Mutating a nanobody against a Myida globin

The target is a globin from Myida: MPADSRPEVEAPCASTGLLASQKVVIATSWAVMMENPTENGVEMFVRLFKNYPDVQGHFAKLSTLSVEELKRSPVLIAHAQKALAAINHLVDSLDEPGELVASIQNLAQDHQHRGVTSDDFKIVLSTLQSHLAHVLKDRYDDVTATAWKQCCDVIWSVVDADMNKNS

The starting nanobody, numbered sequentially rather than by an antibody scheme: EVQLVESGGGLVQPGGSLRLSCAASGFTFDKYDFAWFRQAPGKEREFVAESGRNGKKYYGASVVGRFTMSRDDSKNTVYLQMNSLRAEDTAVYYCAAGEDDDDWLWPEYWGQGTLVTVSS

Co-folded model of the target and the binder:
């Protein structure tokens, strides 16, 4: 601070806590996910539903499907592809703080219209981190995990602020 | 009742441009989110672009910077401007939509598709 002289100063790396090295680690680890984006997107949602079955109920067309049916569901596949594209855009925007914040706020508002809460976002972001750990195995070291935790915390804080701004 | 009808597909040379249209009817247009998908022969369907009610757009990695999605609420029409076309953009392009309801899942409505062929 003379943080005192900058009450609402946009300092993305300073305000988010992401170092340039962390942004590189996020981008390189994310690229592994994007080698098989459909498979990883679907597996991420399967992991979400397995660990949080109540969340599956909010996807009405998927709510009675087994794991094997989910993996072949054209509706889930399409949704997962869209979700991965949205996350990819956030990763690509890490060096563009205005675009990053605006994109997160847009995601929050899109999902809020459908009844998604900031707590639901936290569950999804936690599931993303768990899935990254699964996919990357030994490559998901402490440096990578810390970078993703910080990144997801920033995403959640922007979502939470946006969803509660006009209370 | 809900209908999505794509048009504007055709044959184009590499480096060329095409604009796809998706005419929507049978619902209140401004309550829907729209997306474009494509499917090349022998490949699984791939996400291309999405535009929500708030106007923010997302693009697939293979098309970002080359494709632009827009919507015209006065004509109940969604567009996909495709520039710098490549052979790998050859596919049937589908318009898709989802109503903004309590279901977290979309898209649930699909058009018939329009064929884009990029060939010299």
């Amino acid at each position: 601070m003379p943080a005192d002289s900058r009450p609402e100063v946009e300092a993305p790396c300073a305000s988010t806590g992401l170092l340039a090295s962390q942004k590189v680690v996020i981008a390189t680890s994310w690229a592994v996910m994007m080698e098989n984006p459909t498979e990883n997107g679907v597996e991420m949602f399967v992991r979400l539903f397995k660990n949080y079955p109540d969340v599956q109920g909010h996807f009405a067309k998927l709510s009675t499907l087994s794991v094997e049916e989910l993996k072949r569901s054209p509706v889930l596949i399409a949704h997962a592809q869209k979700a991965l594209a949205a996350i990819n855009h956030l990763v690509d925007s890490l060096d563009e703080p205005g675009e990053l914040v605006a994109s997160i706020q847009n995601l929050a508002q899109d999902h809020q219209h459908r009844g998604v809460t900031s707590d639901d976002f936290k569950i999804v972001l936690s599931t993303l981190q768990s899935h990254l750990a699964h996919v990357l195995k030994d490559r998901y070291d402490d440096v990578t995990a810390t970078a993703w935790k910080q990144c997801c915390d920033v995403i959640w804080s922007v979502v939470d602020a946006d969803m509660n701004k006009n209370s | 009742e809900v209908q999505l009808v794509e048009s504007g597909g055709g044959l184009v040379q590499p480096g060329g441009s095409l604009r796809l249209s998706c005419a929507a009817s049978g619902f209140t247009f401004d309550k829907y989110d729209f997306a474009w998908f494509r499917q090349a022969p022998g490949k699984e369907r791939e996400f291309v672009a999405e535009s929500g009610r708030n106007g923010k757009k997302y693009y697939g990695a293979s098309v970002v910077g080359r494709f632009t999605m827009s919507r015209d609420d006065s004509k109940n029409t969604v567009y996909l401007q495709m520039n710098s076309l490549r052979a790998e953009d050859t596919a049937v392009y589908y318009c898709a939509a989802g109503e903004d309801d309590d279901d977290w899942l979309w898209p649930e409505y699909w058009g018939q598709g329009t064929l884009v062929t990029v060939s010299s």

Every structure and outcome here comes from a computational prediction, and none has been measured.

The first variant, Tyr58Ser/Glu108Met, is predicted to bind far worse. In the starting binder, Tyr58 in CDR2 rests against target His89 and Leu107 and hydrogen-bonds to the Ser103 backbone, while Glu108 in CDR3 forms a salt bridge with target Lys61. The variant cannot be placed reliably. Losing either the ring or the charge could be responsible, and neither mutation is kept.

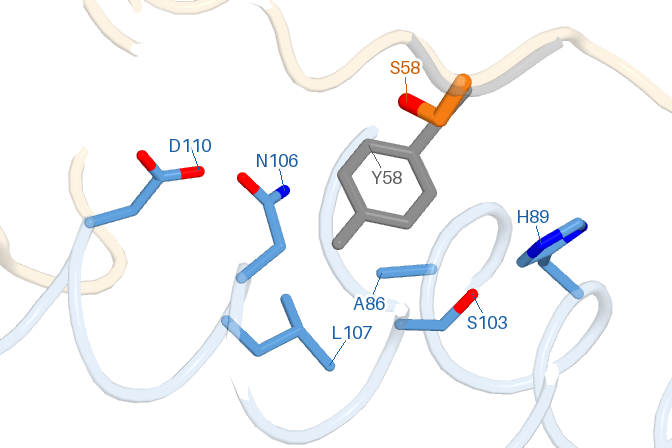
Tyr58Ser overlaid on the earlier pose near target His89, Ser103 and Leu107, with the old side chain gray, the new one orange and target residues blue. These views use one predicted model apiece and draw its polar contacts as dashes; the text follows the consensus of the predictions, so the two can differ.

Arg53Lys, in CDR2, leaves the prediction essentially unchanged. Lysine lies against target His113, which arginine only grazes, but binder Asn54 loses a hydrogen bond to the target Asn106 backbone. The starting design stays.

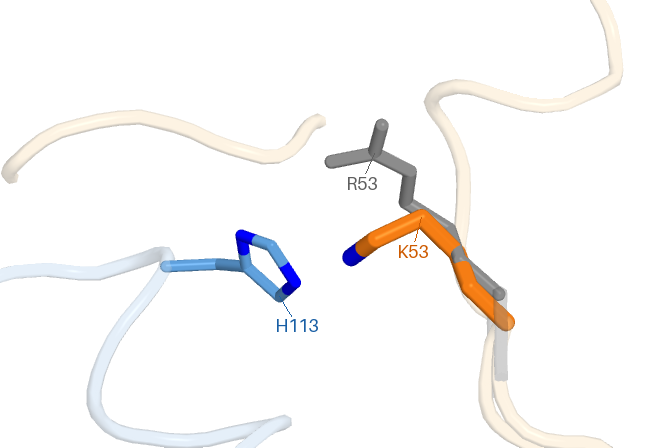
Arg53Lys beside target His113.

With Leu105Val, in CDR3, the modelled interface improves. Valine keeps leucine's contacts with target Phe59, Leu62, Val75 and His79, and adds packing and a backbone hydrogen bond to Lys61. Binder Asp103 also gains a bond to that lysine's backbone. A shorter hydrophobic side chain may let the loop settle closer, and Val105 is carried forward.

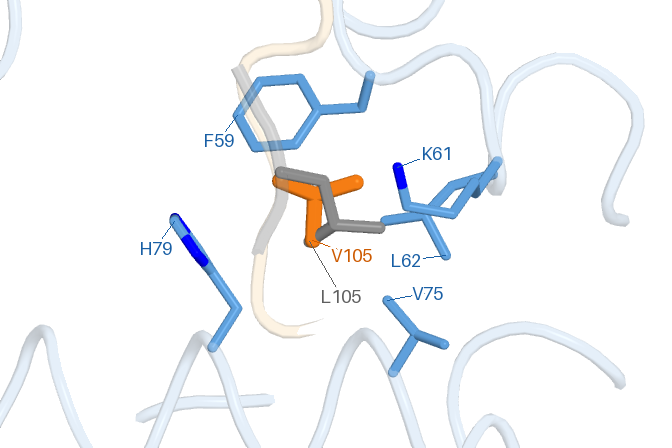
Leu105Val among target Phe59, Lys61, Leu62, Val75 and His79.

Asp101Glu, also in CDR3, is expected to hurt. Aspartate forms a salt bridge with target Arg114, whereas glutamate only brushes Arg114 and His113. The charge is the same, so the extra methylene probably misplaces the carboxylate. Asp101 stays.

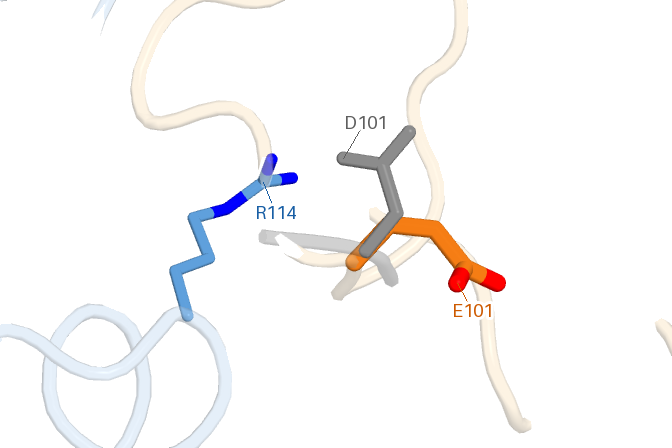
Asp101Glu beside target Arg114.

The CDR2 mutation Tyr59Phe is predicted to be harmless but brings no gain, and it is set aside. Tyrosine has no lasting contact with the target, and phenylalanine scarcely reaches target Ala85, so the hydroxyl seems dispensable.

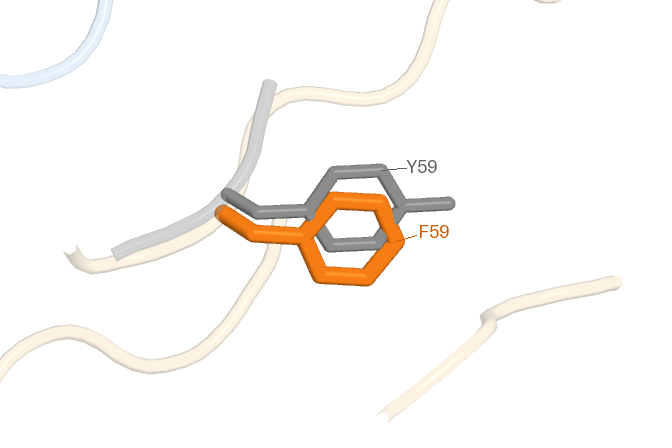
Tyr59Phe, with no target residue near enough to draw.

The calculation strongly disfavors Trp106Ile in CDR3. Tryptophan lies against target Lys82 and Arg114, and its backbone hydrogen-bonds to His79. With isoleucine, no dependable binding arrangement emerges. A broad aromatic ring likely suits these long cationic side chains better than a small branched group does, and Trp106 is retained.

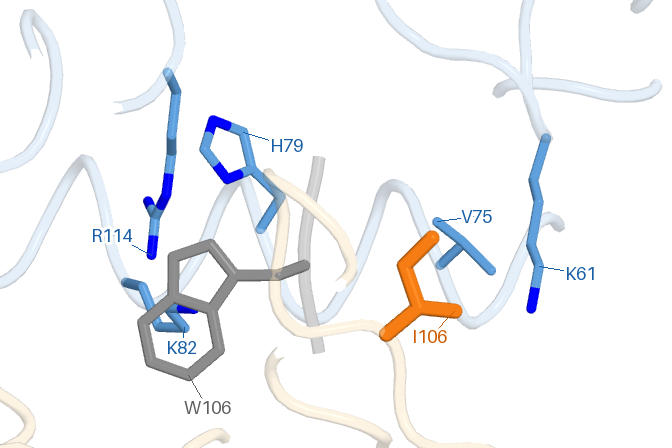
Trp106Ile near target His79, Lys82 and Arg114.

Tyr58Leu, in CDR2, is predicted to be helpful. In the best design so far, tyrosine contacts target Ala86 and His89. Leucine keeps both and adds Ala85, suggesting that a compact hydrophobic group fits this helical surface and that a ring is unnecessary. Leu58 joins Val105.

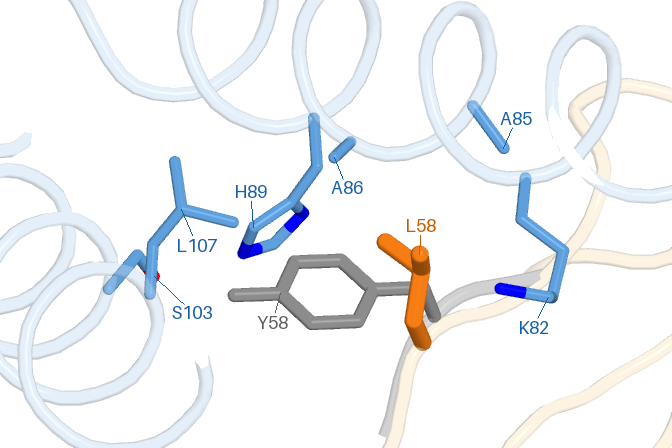
Tyr58Leu near target Ala85, Ala86 and His89.

With Asp103Tyr, in CDR3, the modelled interface deteriorates sharply. Aspartate sits against target Ala60 and hydrogen-bonds to its backbone, while its own backbone bonds to target Arg114. Tyrosine retains only a glancing contact with Arg114, and binder Trp104 loses its backbone bond to target His58. The bulky ring probably unsettles the loop, so Asp103 remains.

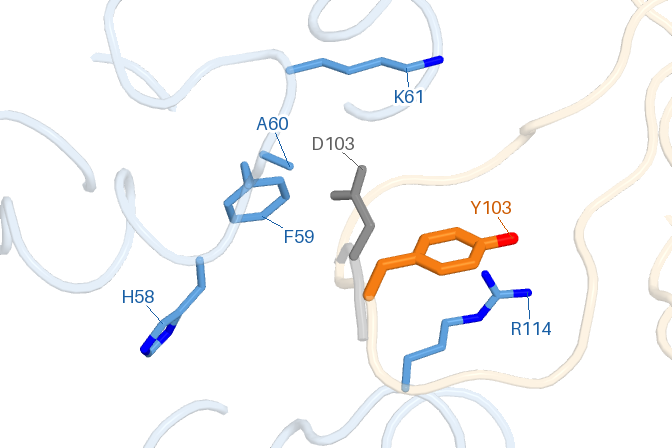
Asp103Tyr near target His58, Ala60 and Arg114.

Asp102Ile/Asp103Gln, in the same loop, is predicted to bind worse. Position 102, previously hardly engaged, gains a backbone hydrogen bond to target Lys82. Gln103, however, loses the bonds to target Ala60 and Arg114 and merely skims His79, Lys82 and Asp110. Those losses may outweigh the gain, though the two mutations cannot be separated. Both are dropped.

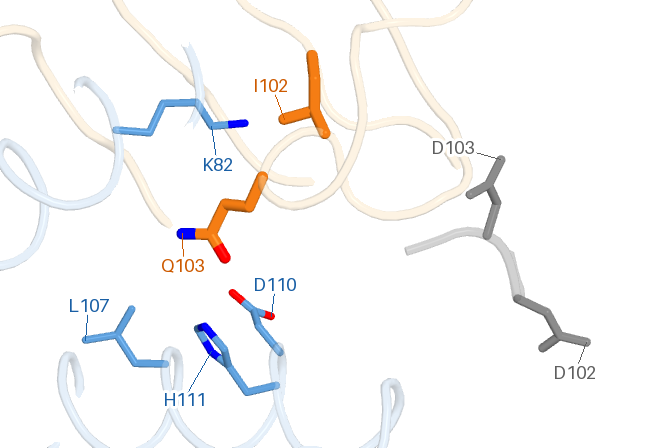
Asp102Ile/Asp103Gln near target Lys82 and Asp110, with the old binder overlaid on the new pose.

Trp104Asn, in CDR3, is expected to hurt badly. Tryptophan spans target His58, Phe59, Arg114, Gly115, Val116 and Asp120, and hydrogen-bonds to the His58 and Arg114 backbones. Asparagine holds no stable contact, and the nanobody shifts on the target. The large ring appears to act as an anchor and is kept.

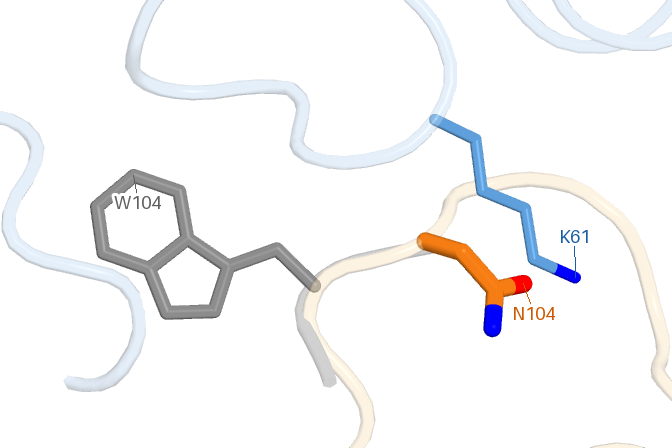
Trp104Asn near target Lys61, with the old binder overlaid on the new pose.

The CDR2 pair Arg53Lys/Lys56Asn is favored by the calculation. Position 53 contacts target His113 before and after. Position 56 gives up a salt bridge with target Glu99 but stays against Asn106, gaining hydrogen bonds to that residue's backbone and to target Asp110. Since Arg53Lys alone is neutral in the starting design, Asn56 is the likelier contributor, although it is not tested alone. Both are carried forward.

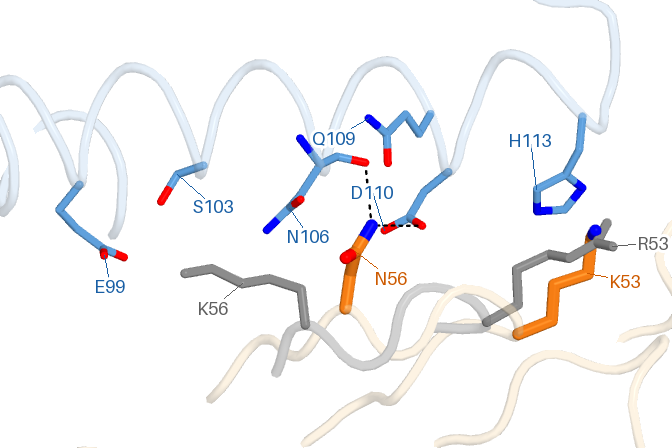
Arg53Lys/Lys56Asn near target Glu99, Asn106, Asp110 and His113.

Asp33Tyr/Asp100Tyr, spanning CDR1 and CDR3, is predicted to be very harmful. Asp33 forms a salt bridge with target Arg114, while Tyr33 finds no consistent partner. Position 100 trades packing and a hydrogen bond with target His113 for a backbone bond to Arg114, and the binder moves. Lost charge pairing or added bulk could explain this, and neither mutation is kept.

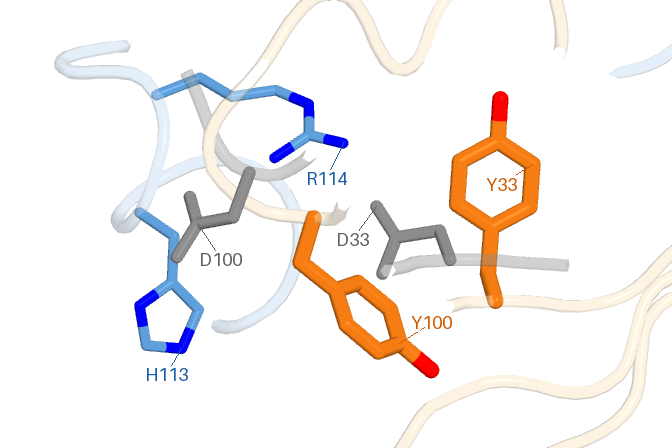
Asp33Tyr/Asp100Tyr near target His113 and Arg114.

Tyr59Phe/Asp100Val, spanning CDR2 and CDR3, is predicted to bind better. Position 59 still only grazes target Ala85. Val100 loses aspartate's hydrogen bond to target His113 but nestles against both His113 and Arg114. Given the earlier neutral result for Tyr59Phe, this nonpolar packing is the more plausible cause. The pair enters the best design so far.

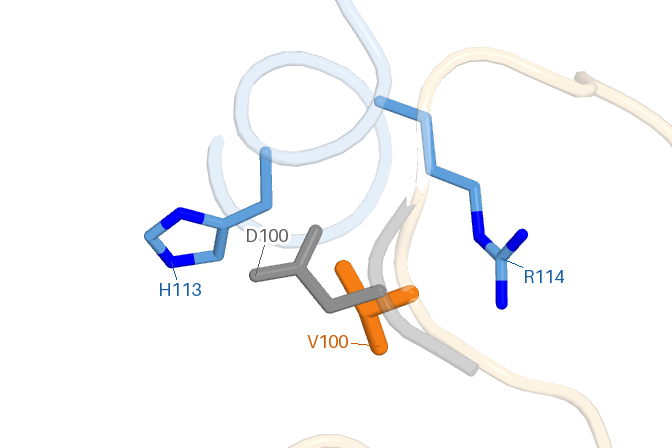
Asp100Val beside target His113 and Arg114.

The modelled interface deteriorates greatly with Val105Leu/Trp106Gly in CDR3. Leu105 loses valine's contacts with target Lys61, and glycine has no side chain to replace tryptophan against target Lys82 and Arg114. The salt bridge from binder Asp33 also disappears. Earlier single mutations at these positions suggest that both changes cost something, and both are discarded.

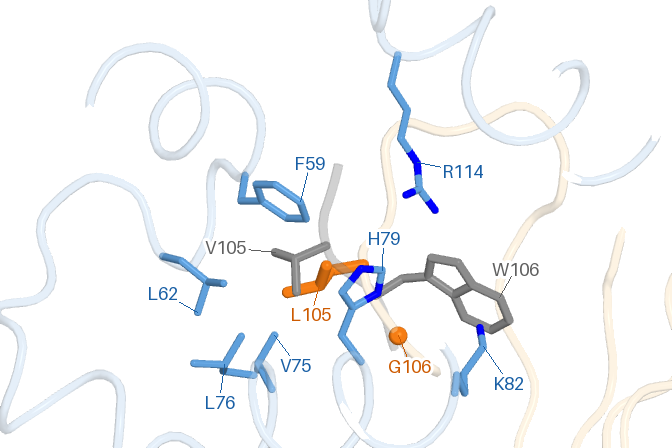
Val105Leu/Trp106Gly near target Phe59, His79, Lys82 and Arg114.

Another CDR3 pair, Asp103Phe/Val105Leu, is strongly disfavored. In the best design so far, Asp103 hydrogen-bonds to the backbones of target Ala60 and Lys61 and forms a salt bridge with Lys61. A phenyl ring can do neither. The binder shifts, leaving Leu105 against only target Phe59 and His79. The blame cannot be divided, and the pair is not kept.

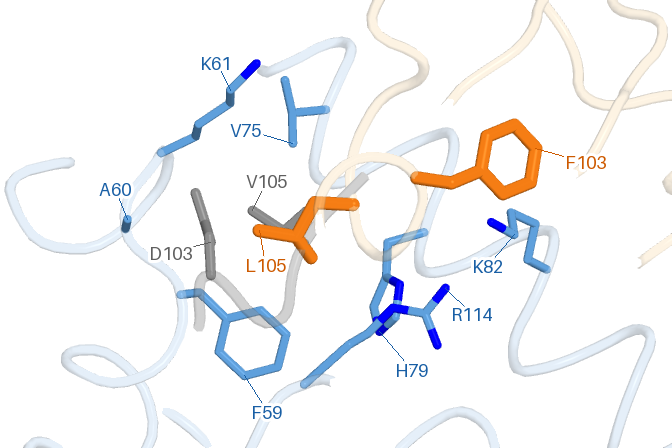
Asp103Phe/Val105Leu near target Phe59, Ala60, Lys61 and His79.

Asp103Tyr, now made in the updated design, is again predicted to bind far worse. This time the ring does lie against target His58, Phe59 and Arg114, but aspartate's hydrogen bonds and salt bridge are gone. Added packing apparently cannot replace those polar interactions, and Asp103 stays.

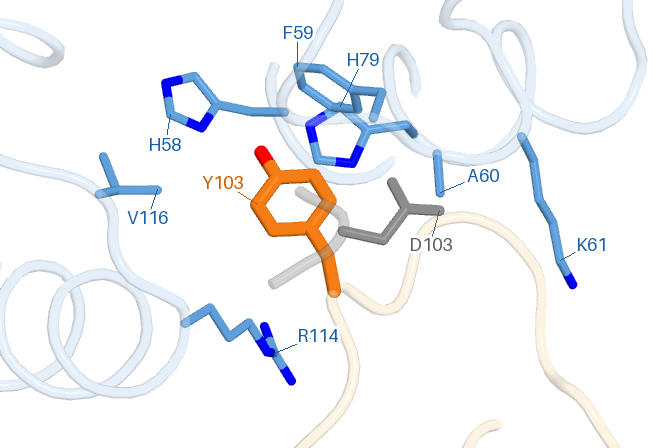
Asp103Tyr among target His58, Phe59, Ala60, Lys61 and Arg114.

The best design overall carries Arg53Lys/Lys56Asn/Tyr58Leu/Tyr59Phe/Asp100Val/Leu105Val and is predicted to bind far better than the start, with a confidently modelled interface: EVQLVESGGGLVQPGGSLRLSCAASGFTFDKYDFAWFRQAPGKEREFVAESGKNGNKLFGASVVGRFTMSRDDSKNTVYLQMNSLRAEDTAVYYCAAGEVDDDWVWPEYWGQGTLVTVSS

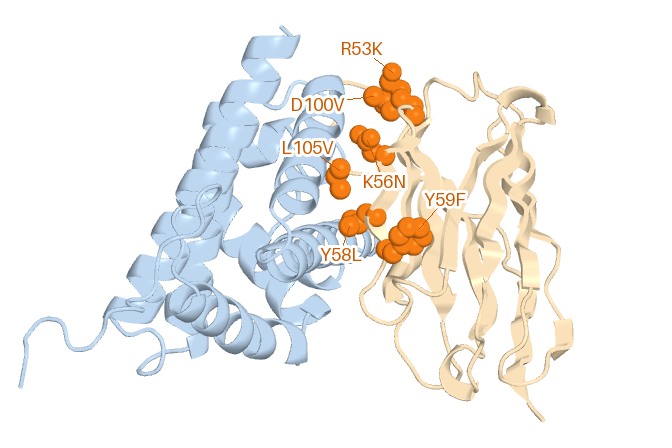
The final complex, with the target pale blue, the binder pale orange and side chains that differ from the start as orange spheres.

Against this globin, the predictions favor an interface built around CDR3. Binder Trp104 reaches from target His58 and Phe59 to the region around Arg114, and binder Trp106 covers target Lys82 and Arg114. Aspartate is favored at binder 103, facing target Ala60 and Lys61, and at binder 101, which joins binder Asp33 in pairing with target Arg114.

Around this core, the predictions favor compact hydrophobic side chains on the binder: valine at 105, leucine at 58 and probably valine at 100. Asparagine at 56 appears useful for hydrogen bonding, while conservative changes at 53 and 59 matter little. The calculation disfavors shrinking either tryptophan, lengthening Asp101 or putting an aromatic ring at 103. Paired mutations also argue, less directly, against serine at 58, tyrosine at 100 and removing the acidic side chains at 33 and 108.